# A minibinder against Nocardioides lipoprotein LpqN

The starting design is a 63-residue minibinder with four strands and a helix, lying with its third strand against lipoprotein LpqN from Nocardioides. All structures and binding outcomes here are computed predictions, not measurements.

Target sequence: MTTTRRARVTGVATALLVAASMLSGCGGNDAVADPPASSGSSPSGSSPASPSPSVEPASGGLLDTATASVNAPQGWPVTTLVKNQTVDAVPDNGLSVVGLSVISAFGAKPSLQQMARLDIRTGSYTHGQVMPETQLAGEPAFHVHGMATIGTTYDAYGLEHDGYVVTVVFKLHNTLRNPQEIIDSVLATVQLK

Starting design: MYDDDDDVRFFLVKDEKGNKYVIVYFEDDGLWYSISPNGPLKNPIVDVEELTKEEYLEAVKKL

Backbone model:
């Protein structure tokens, strides 16, 4: 019987990412049947060689933990969900999230592929796909892409630092007009401690 | 009678000081990860309860 062990639960509602319930948009009747269907926009992935030097670093509040920090987009209120482990920033409309999370690896040094797998298996999103390796704070980092909810994409970027898996998460609703600029500007501010 | 999720297991763990941890274990490569507001798991474990993925998601929200 599996019911017997759920009896004592009292933690903070913290996922390695943003609490999905914050994003539920509950009364959302605007159910948006937009898209998806498959317009898979595989981005011309062809990671163009063109640099994107025009992206200014994000200037919002600091998402801060003992292991790493990152700045939110300007104007997005920051909330610490779990001290030194999970912090997120959510714009006024509540539809998108930028998050920073930290998970102990018990002293192991998982590979980027293992950490991407951790994110896919433990995350509250679907269709997780490991994307080409990238950089975070000048270090090699994994990138996972998926779907958080209908109309909201999920992207996570992370690496191992000091025995922790550090992950920066983006749940961006399709009403944002510049999602890649948001990602790039936030990632430009990551600092490993 | 279950989906065959042999590559990952989830646990709710308590140490002797009463701290709670949610643990993720990958059987095929032997790696463990812990999620907790109390820092990394350091103290002797006194209770272990295996979770389904759905229970894991709820447990993390309530840490």
């Amino acid at each position: 019987m599996t019911t017997t062990r759920r009896a004592r639960v009292t933690g903070v509602a913290t996922a390695l990412l943003v609490a999905a319930s914050m994003l539920s948009g509950c009364g959302g009747n605007d159910a948006v049947a937009d898209p998806p269907a498959s317009s898979g926009s595989s981005p011309s992935g062809s990671s163009p060689a063109s640099p994107s030097p025009s992206v200014e670093p994000a200037s919002g509040g600091l998402l801060d933990t003992a292991t790493a920090s990152v700045n939110a987009p300007q104007g997005w209120p920051v909330t610490t969900l779990v001290k030194n482990q999970t912090v997120d920033a959510v714009p006024d409309n509540g539809l998108s999230v930028v998050g920073l999370s930290v998970i102990s690896a018990f002293g192991a040094k998982p590979s980027l592929q293992q950490m991407a797998r951790l994110d896919i298996r433990t995350g509250s999103y679907t269709h997780g796909q490991v994307m080409p390796e990238t950089q975070l704070a000048g270090e090699p980092a994994f990138h996972v892409h998926g779907m958080a909810t209908i109309g909201t994409t999920y992207d996570a970027y992370g690496l191992e630092h000091d025995g922790y898996v550090v992950t920066v998460v983006f749940k961006l609703h399709n009403t944002l007009r510049n999602p890649q600029e948001i990602i790039d500007s936030v990632l430009a501010t990551v600092q490993l401690k | 009678m279950y989906d065959d999720d042999d590559d990952v297991r989830f646990f709710l763990v308590k140490d002797e000081k009463g701290n709670k941890y949610v643990i993720v274990y990958f059987e095929d490569d032997g790696l463990w990860y812990s999620i907790s507001p109390n820092g990394p798991l350091k103290n002797p474990i006194v209770d272990v309860e295996e979770l389904t993925k759905e229970e894991y998601l709820e447990a993390v929200k309530k840490l």

On strand 3, binder S34 pairs backbone to backbone with target S104, binder W32 rests on target F106, and binder Y33 nestles among target I103, A105, L118 and V165. Binder F26 lies against a target helix at R117, L118 and R121, while binder D7, D28 and D29 form salt bridges with target R117.

Each mutant is built on and compared with the parent sequence, meaning the best design so far. Residues belong to the binder unless marked as the target's.

## 1. L31R+E49D+Y56E

With L31R+E49D+Y56E, predicted binding comes out far weaker than for the parent sequence. Originally L31 touches target Q114, E49 target R5, and Y56 target T122; the mutant has no reliable placement. Charging two packing residues may be costly, but the replacements are not tested separately.

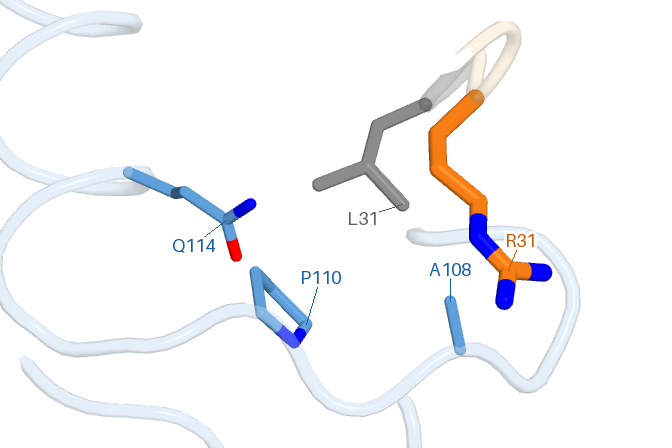
L31R overlaid near target A108, P110 and Q114, with the old side chain gray, the new one orange and target residues blue. The close-ups each come from a single predicted structure, whose polar contacts are dashed; the discussion ignores those that don't recur across predictions.

## 2. K14R+S34A+L63V

In silico, the K14R+S34A+L63V mutant's affinity declines sharply. Of these positions, only S34 steadily engages the target, at S104 and F106. Alanine lacks serine's hydroxyl but could still pair through its backbone, and with the mutant's pose uncertain, the cause stays open.

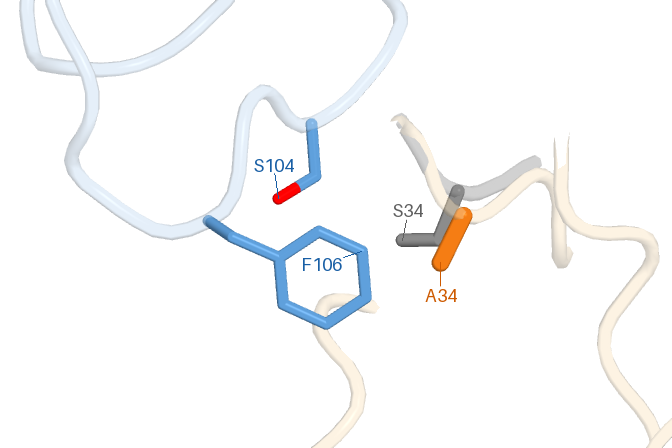
S34A overlaid near target S104 and F106.

## 3. R9Q+L12V+L41P

Checked in silico, R9Q+L12V+L41P looks like a binding upgrade. On strand 1, Q9 grazes target R8 and V12 makes no steady contact; loop residue P41 keeps leucine's contact with target F106. The binder shifts, bringing V8 onto target R121, F11 onto target V12 and I23 onto target L16, while D29 loses its hydrogen bond to target Q114.

Proline may stiffen the loop, and removing a positive charge may ease the approach to target R8, though neither effect is isolated. This mutant becomes the parent sequence.

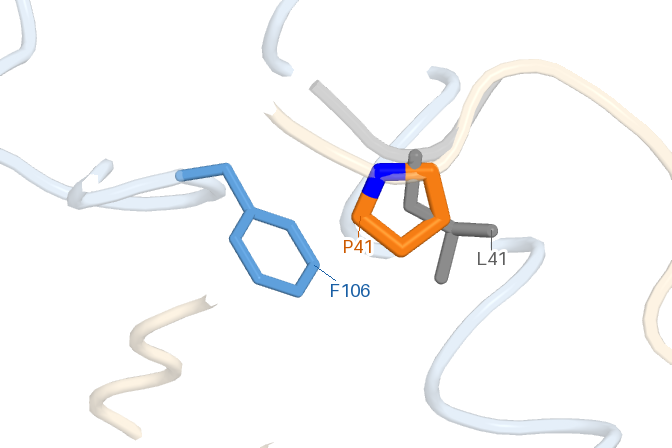
L41P overlaid near target F106.

## 4. V22A+S34I+I35N

Against the parent sequence, V22A+S34I+I35N likely loses heavily on predicted binding. No dependable pose emerges. Isoleucine might crowd the pairing with target S104, and polar asparagine might poorly replace I35 against target Q85 and I103.

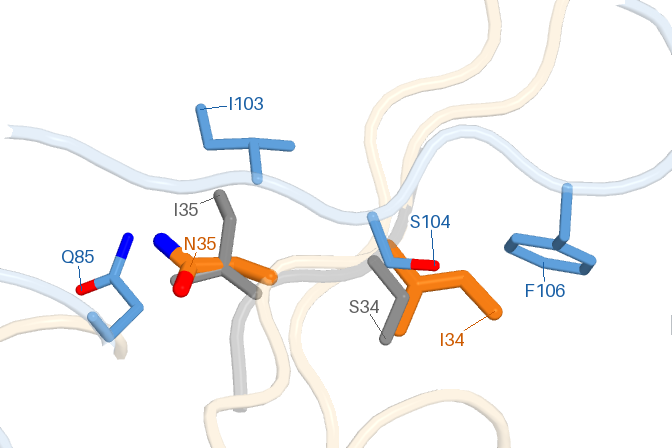
S34I and I35N overlaid near target Q85, I103, S104 and F106.

## 5. V22A

With V22A alone, computed binding comes out much weaker. V22, on strand 2, has no steady target contact, yet trimming it leaves the complex uncertain, so it may support the binder's own fold. This replacement could suffice to explain the previous loss.

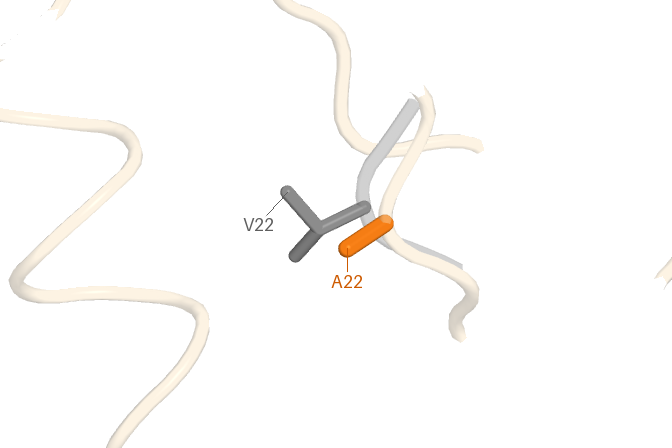
V22A overlaid, with no target residue close enough to draw.

## 6. S34L+G39W+I45Y

The S34L+G39W+I45Y mutant's modelled affinity falls steeply. In the parent sequence, S34 pairs with target S104, G39 brushes target Y164, and I45 meets target A13 and L16. All three grow, so crowding is plausible, though no trustworthy pose confirms it.

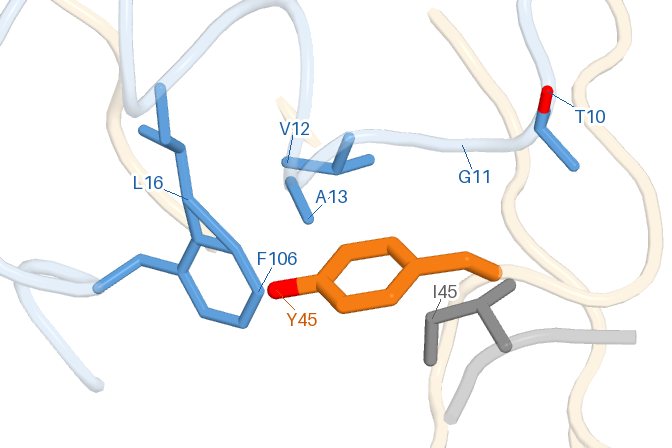
I45Y with target T10, G11, V12, A13, L16 and F106.

## 7. Q9Y+F10M+G39E

Checked computationally, Q9Y+F10M+G39E looks like a major downgrade, with no settled placement. Beforehand, Q9 only skims target R8, F10 target R121 and T122, and G39 target Y164. Such light contacts do not explain the loss.

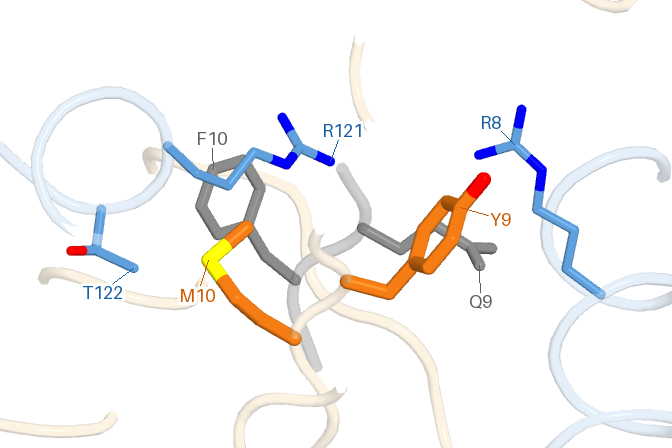
F10M and Q9Y with target R8, R121 and T122.

## 8. V8K+I35V+P40F

Against the parent sequence, V8K+I35V+P40F is predicted to lose badly, and its pose is unclear. Lysine may repel target R121, valine offers less surface to target I103, and phenylalanine may reshape the loop where P40 meets target L23, S104 and F106.

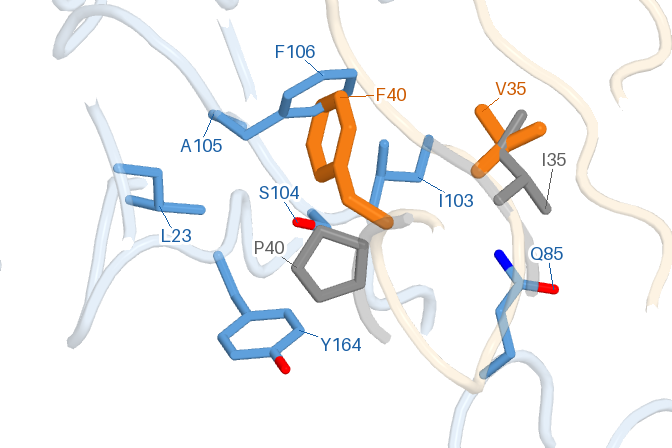
P40F and I35V overlaid near target L23, Q85, I103, S104, A105, F106 and Y164.

## 9. F11V+F26I+Y33L

With F11V+F26I+Y33L, expected binding comes out far weaker. Aromatic rings disappear from beside target V12 (F11), the target helix (F26) and the hydrophobic patch around target I103 (Y33). Smaller side chains may underfill these sites, although the mutant cannot be placed reliably.

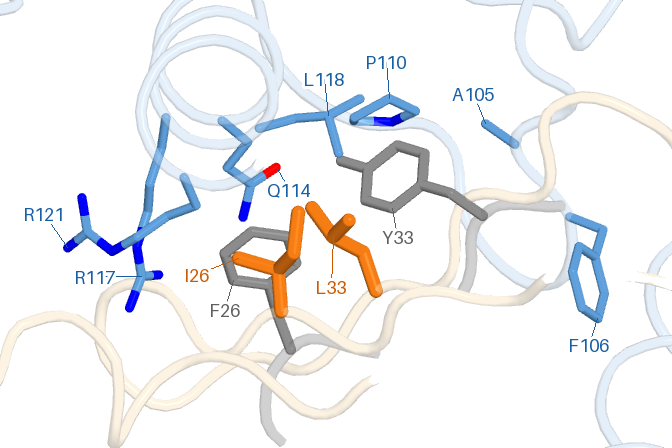
Y33L and F26I overlaid near target A105, F106, P110, Q114, R117, L118 and R121.

## 10. F26M

In silico, the F26M mutant's affinity improves over the parent sequence. From strand 2, methionine touches target R117, L118 and R121, as phenylalanine does, and its long, flexible chain may fit them more comfortably.

F10 gains packing with target T122, D29 with target Q114, and V48 with target L16. Meanwhile V24 leaves target L118, L31 leaves target A108, and W32 loses a backbone hydrogen bond to target F106. F26M joins the parent sequence.

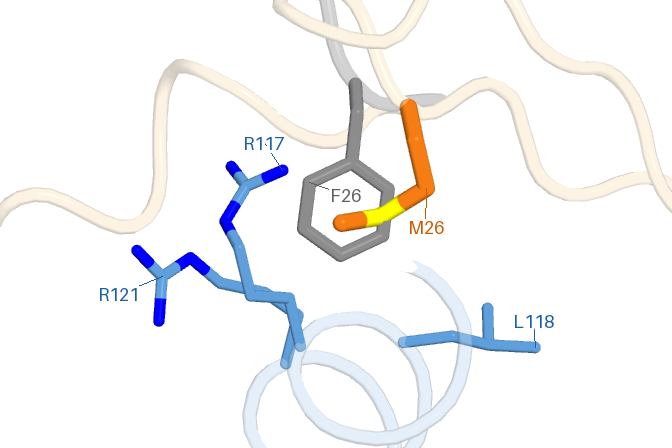
F26M with target R117, L118 and R121.

## 11. D29T

Checked in silico, D29T looks like a severe downgrade. This loop position still touches target Q114, but neutral threonine cannot keep the salt bridge to target R117. The charge appears to matter more than the contacts regained by L31 and W32.

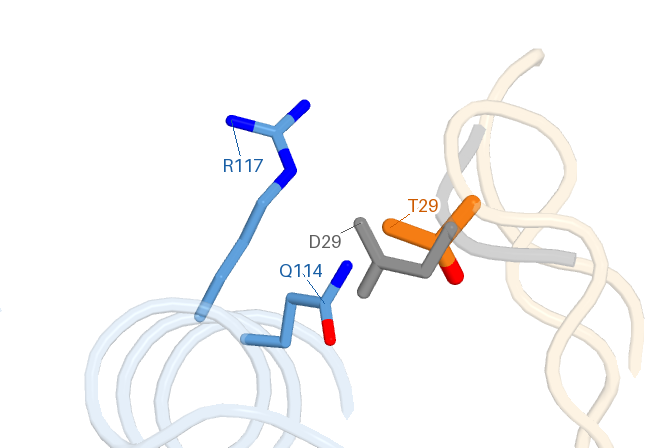
D29T with target Q114 and R117.

## 12. M26V

Against the parent sequence, M26V likely loses by a wide margin on modelled binding. Valine no longer reaches target R117 and only grazes target L118 and R121. The binder shifts, and D29 loses its salt bridge although D28 gains one to target R121. Reach seems important here, since both methionine and phenylalanine span these helix residues.

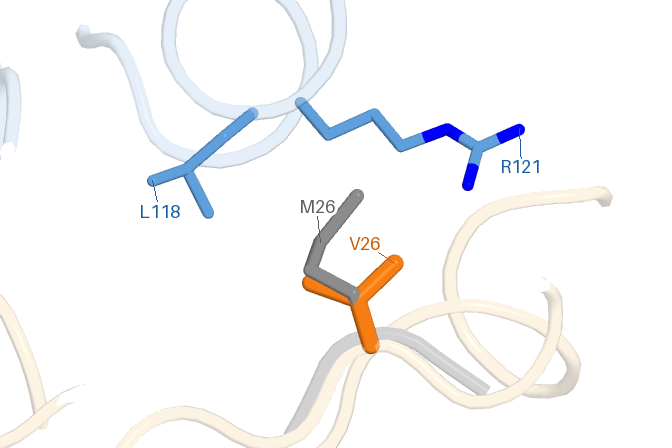
M26V overlaid near target L118 and R121.

## 13. D4Y+D29S+K42G

With D4Y+D29S+K42G, predicted binding comes out much weaker, without a credible pose. K42 only brushes target L23, so the likelier cost is removing the salt bridges from D4 to target R121 and from D29 to target R117.

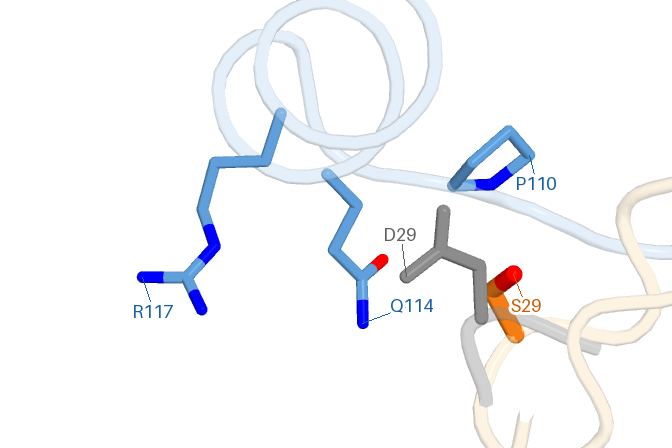
D29S with target P110, Q114 and R117.

## 14. Q9R+D28G+I35L

The Q9R+D28G+I35L mutant's computed affinity drops greatly. Position 9 stays in light contact, and L35 keeps target I103 while trading packing against target Q85 for a backbone hydrogen bond. G28 forfeits the salt bridge to target R117, a plausible but unisolated cause.

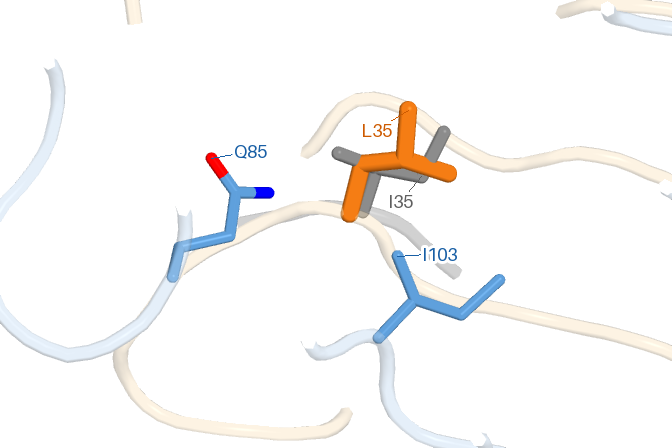
I35L with target Q85 and I103.

## 15. Y25F

Checked computationally, Y25F looks like a large downgrade. Neither ring steadily contacts the target from strand 2, yet removing the hydroxyl shifts the pose, and V48 picks up target V12. The contacts leave this loss unexplained.

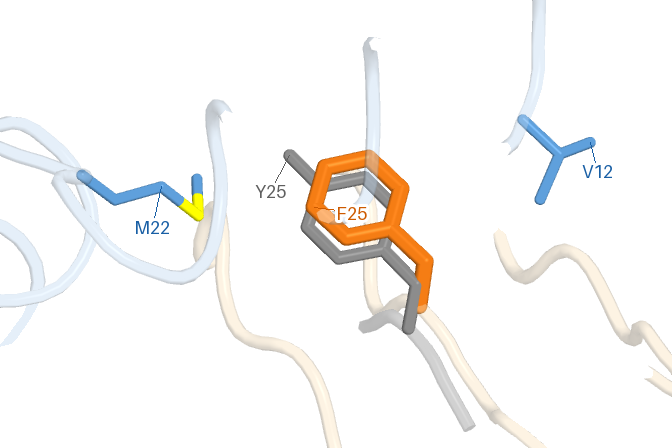
Y25F with target V12 and M22.

## 16. V8M+V24Y+L31E

Against the parent sequence, V8M+V24Y+L31E is expected to lose heavily, and no clear pose forms. Larger side chains at 8 and 24 may crowd target R121 and T122, while glutamate at 31 may repel target D30, which leucine touches.

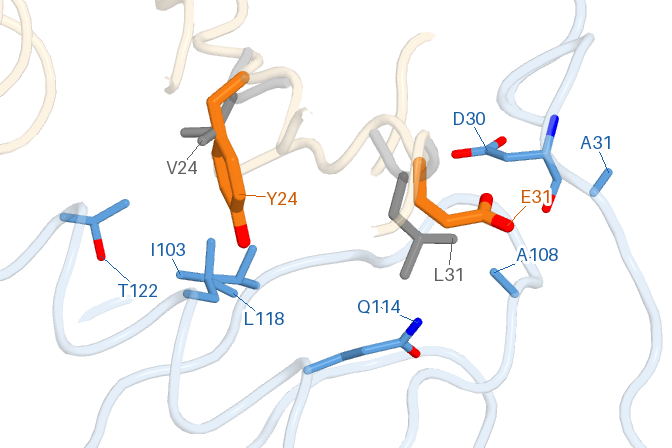
L31E and V24Y overlaid near target D30, A31, I103, A108, Q114, L118 and T122.

## 17. G30N

With G30N, predicted binding comes out about equal to that of the parent sequence. Neither residue steadily touches the target from this strand 3 position, which may explain the tolerance. W32 and V48 gain target V12, while V48 leaves target L16. The parent sequence keeps glycine.

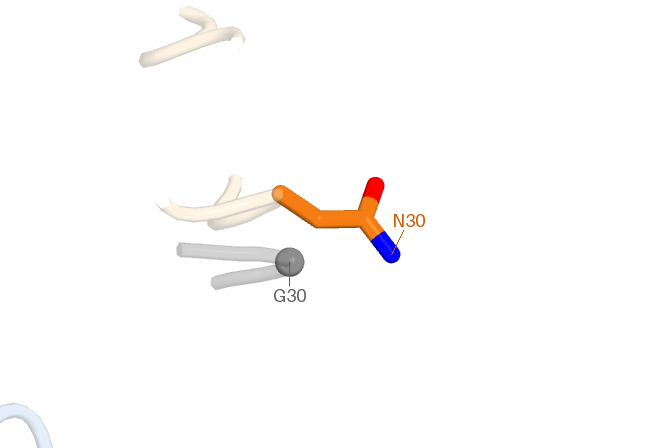
G30N, with no target residue close enough to draw.

## 18. D29W

In silico, the D29W mutant's affinity declines sharply. Tryptophan lies against target Q114 and R117 but forms no salt bridge. The binder shifts, taking M26 off target R117 and R121, and V24 off target T122. As with threonine, packing apparently cannot replace the charge.

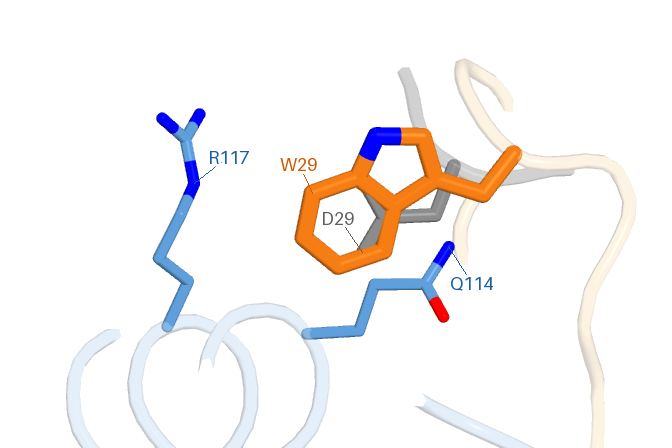
D29W with target Q114 and R117.

## The final design and what LpqN wants

The best design is mutant 10, carrying R9Q+L12V+F26M+L41P, and its predicted binding is far better than the starting design's.

Final sequence: MYDDDDDVQFFVVKDEKGNKYVIVYMEDDGLWYSISPNGPPKNPIVDVEELTKEEYLEAVKKL

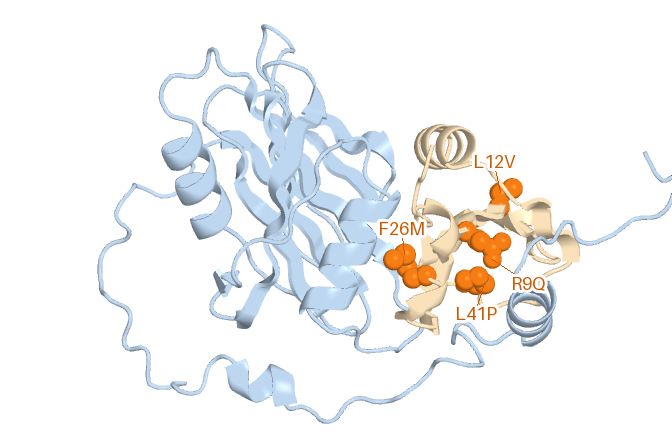
The final complex, with the target pale blue, the binder pale orange and side chains that differ from the start as orange spheres.

The predictions favor acidic loops facing target R117 and R121, supplied by D4, D7, D28 and D29, with the clearest evidence for D29. Beside them, position 26 does best with a long, flexible hydrophobic side chain: methionine beats phenylalanine and far outdoes valine.

The favored models also keep S34 paired with target S104, aromatic Y33 and aliphatic I35 around target I103, and W32, P40 and P41 against target F106. Support for these comes from contacts and combined replacements only.

The predictions argue against neutralizing D29, shortening M26 and, less certainly, charging L31 or enlarging S34. They also favor keeping V22 and Y25, where even small changes are costly although neither steadily touches the target.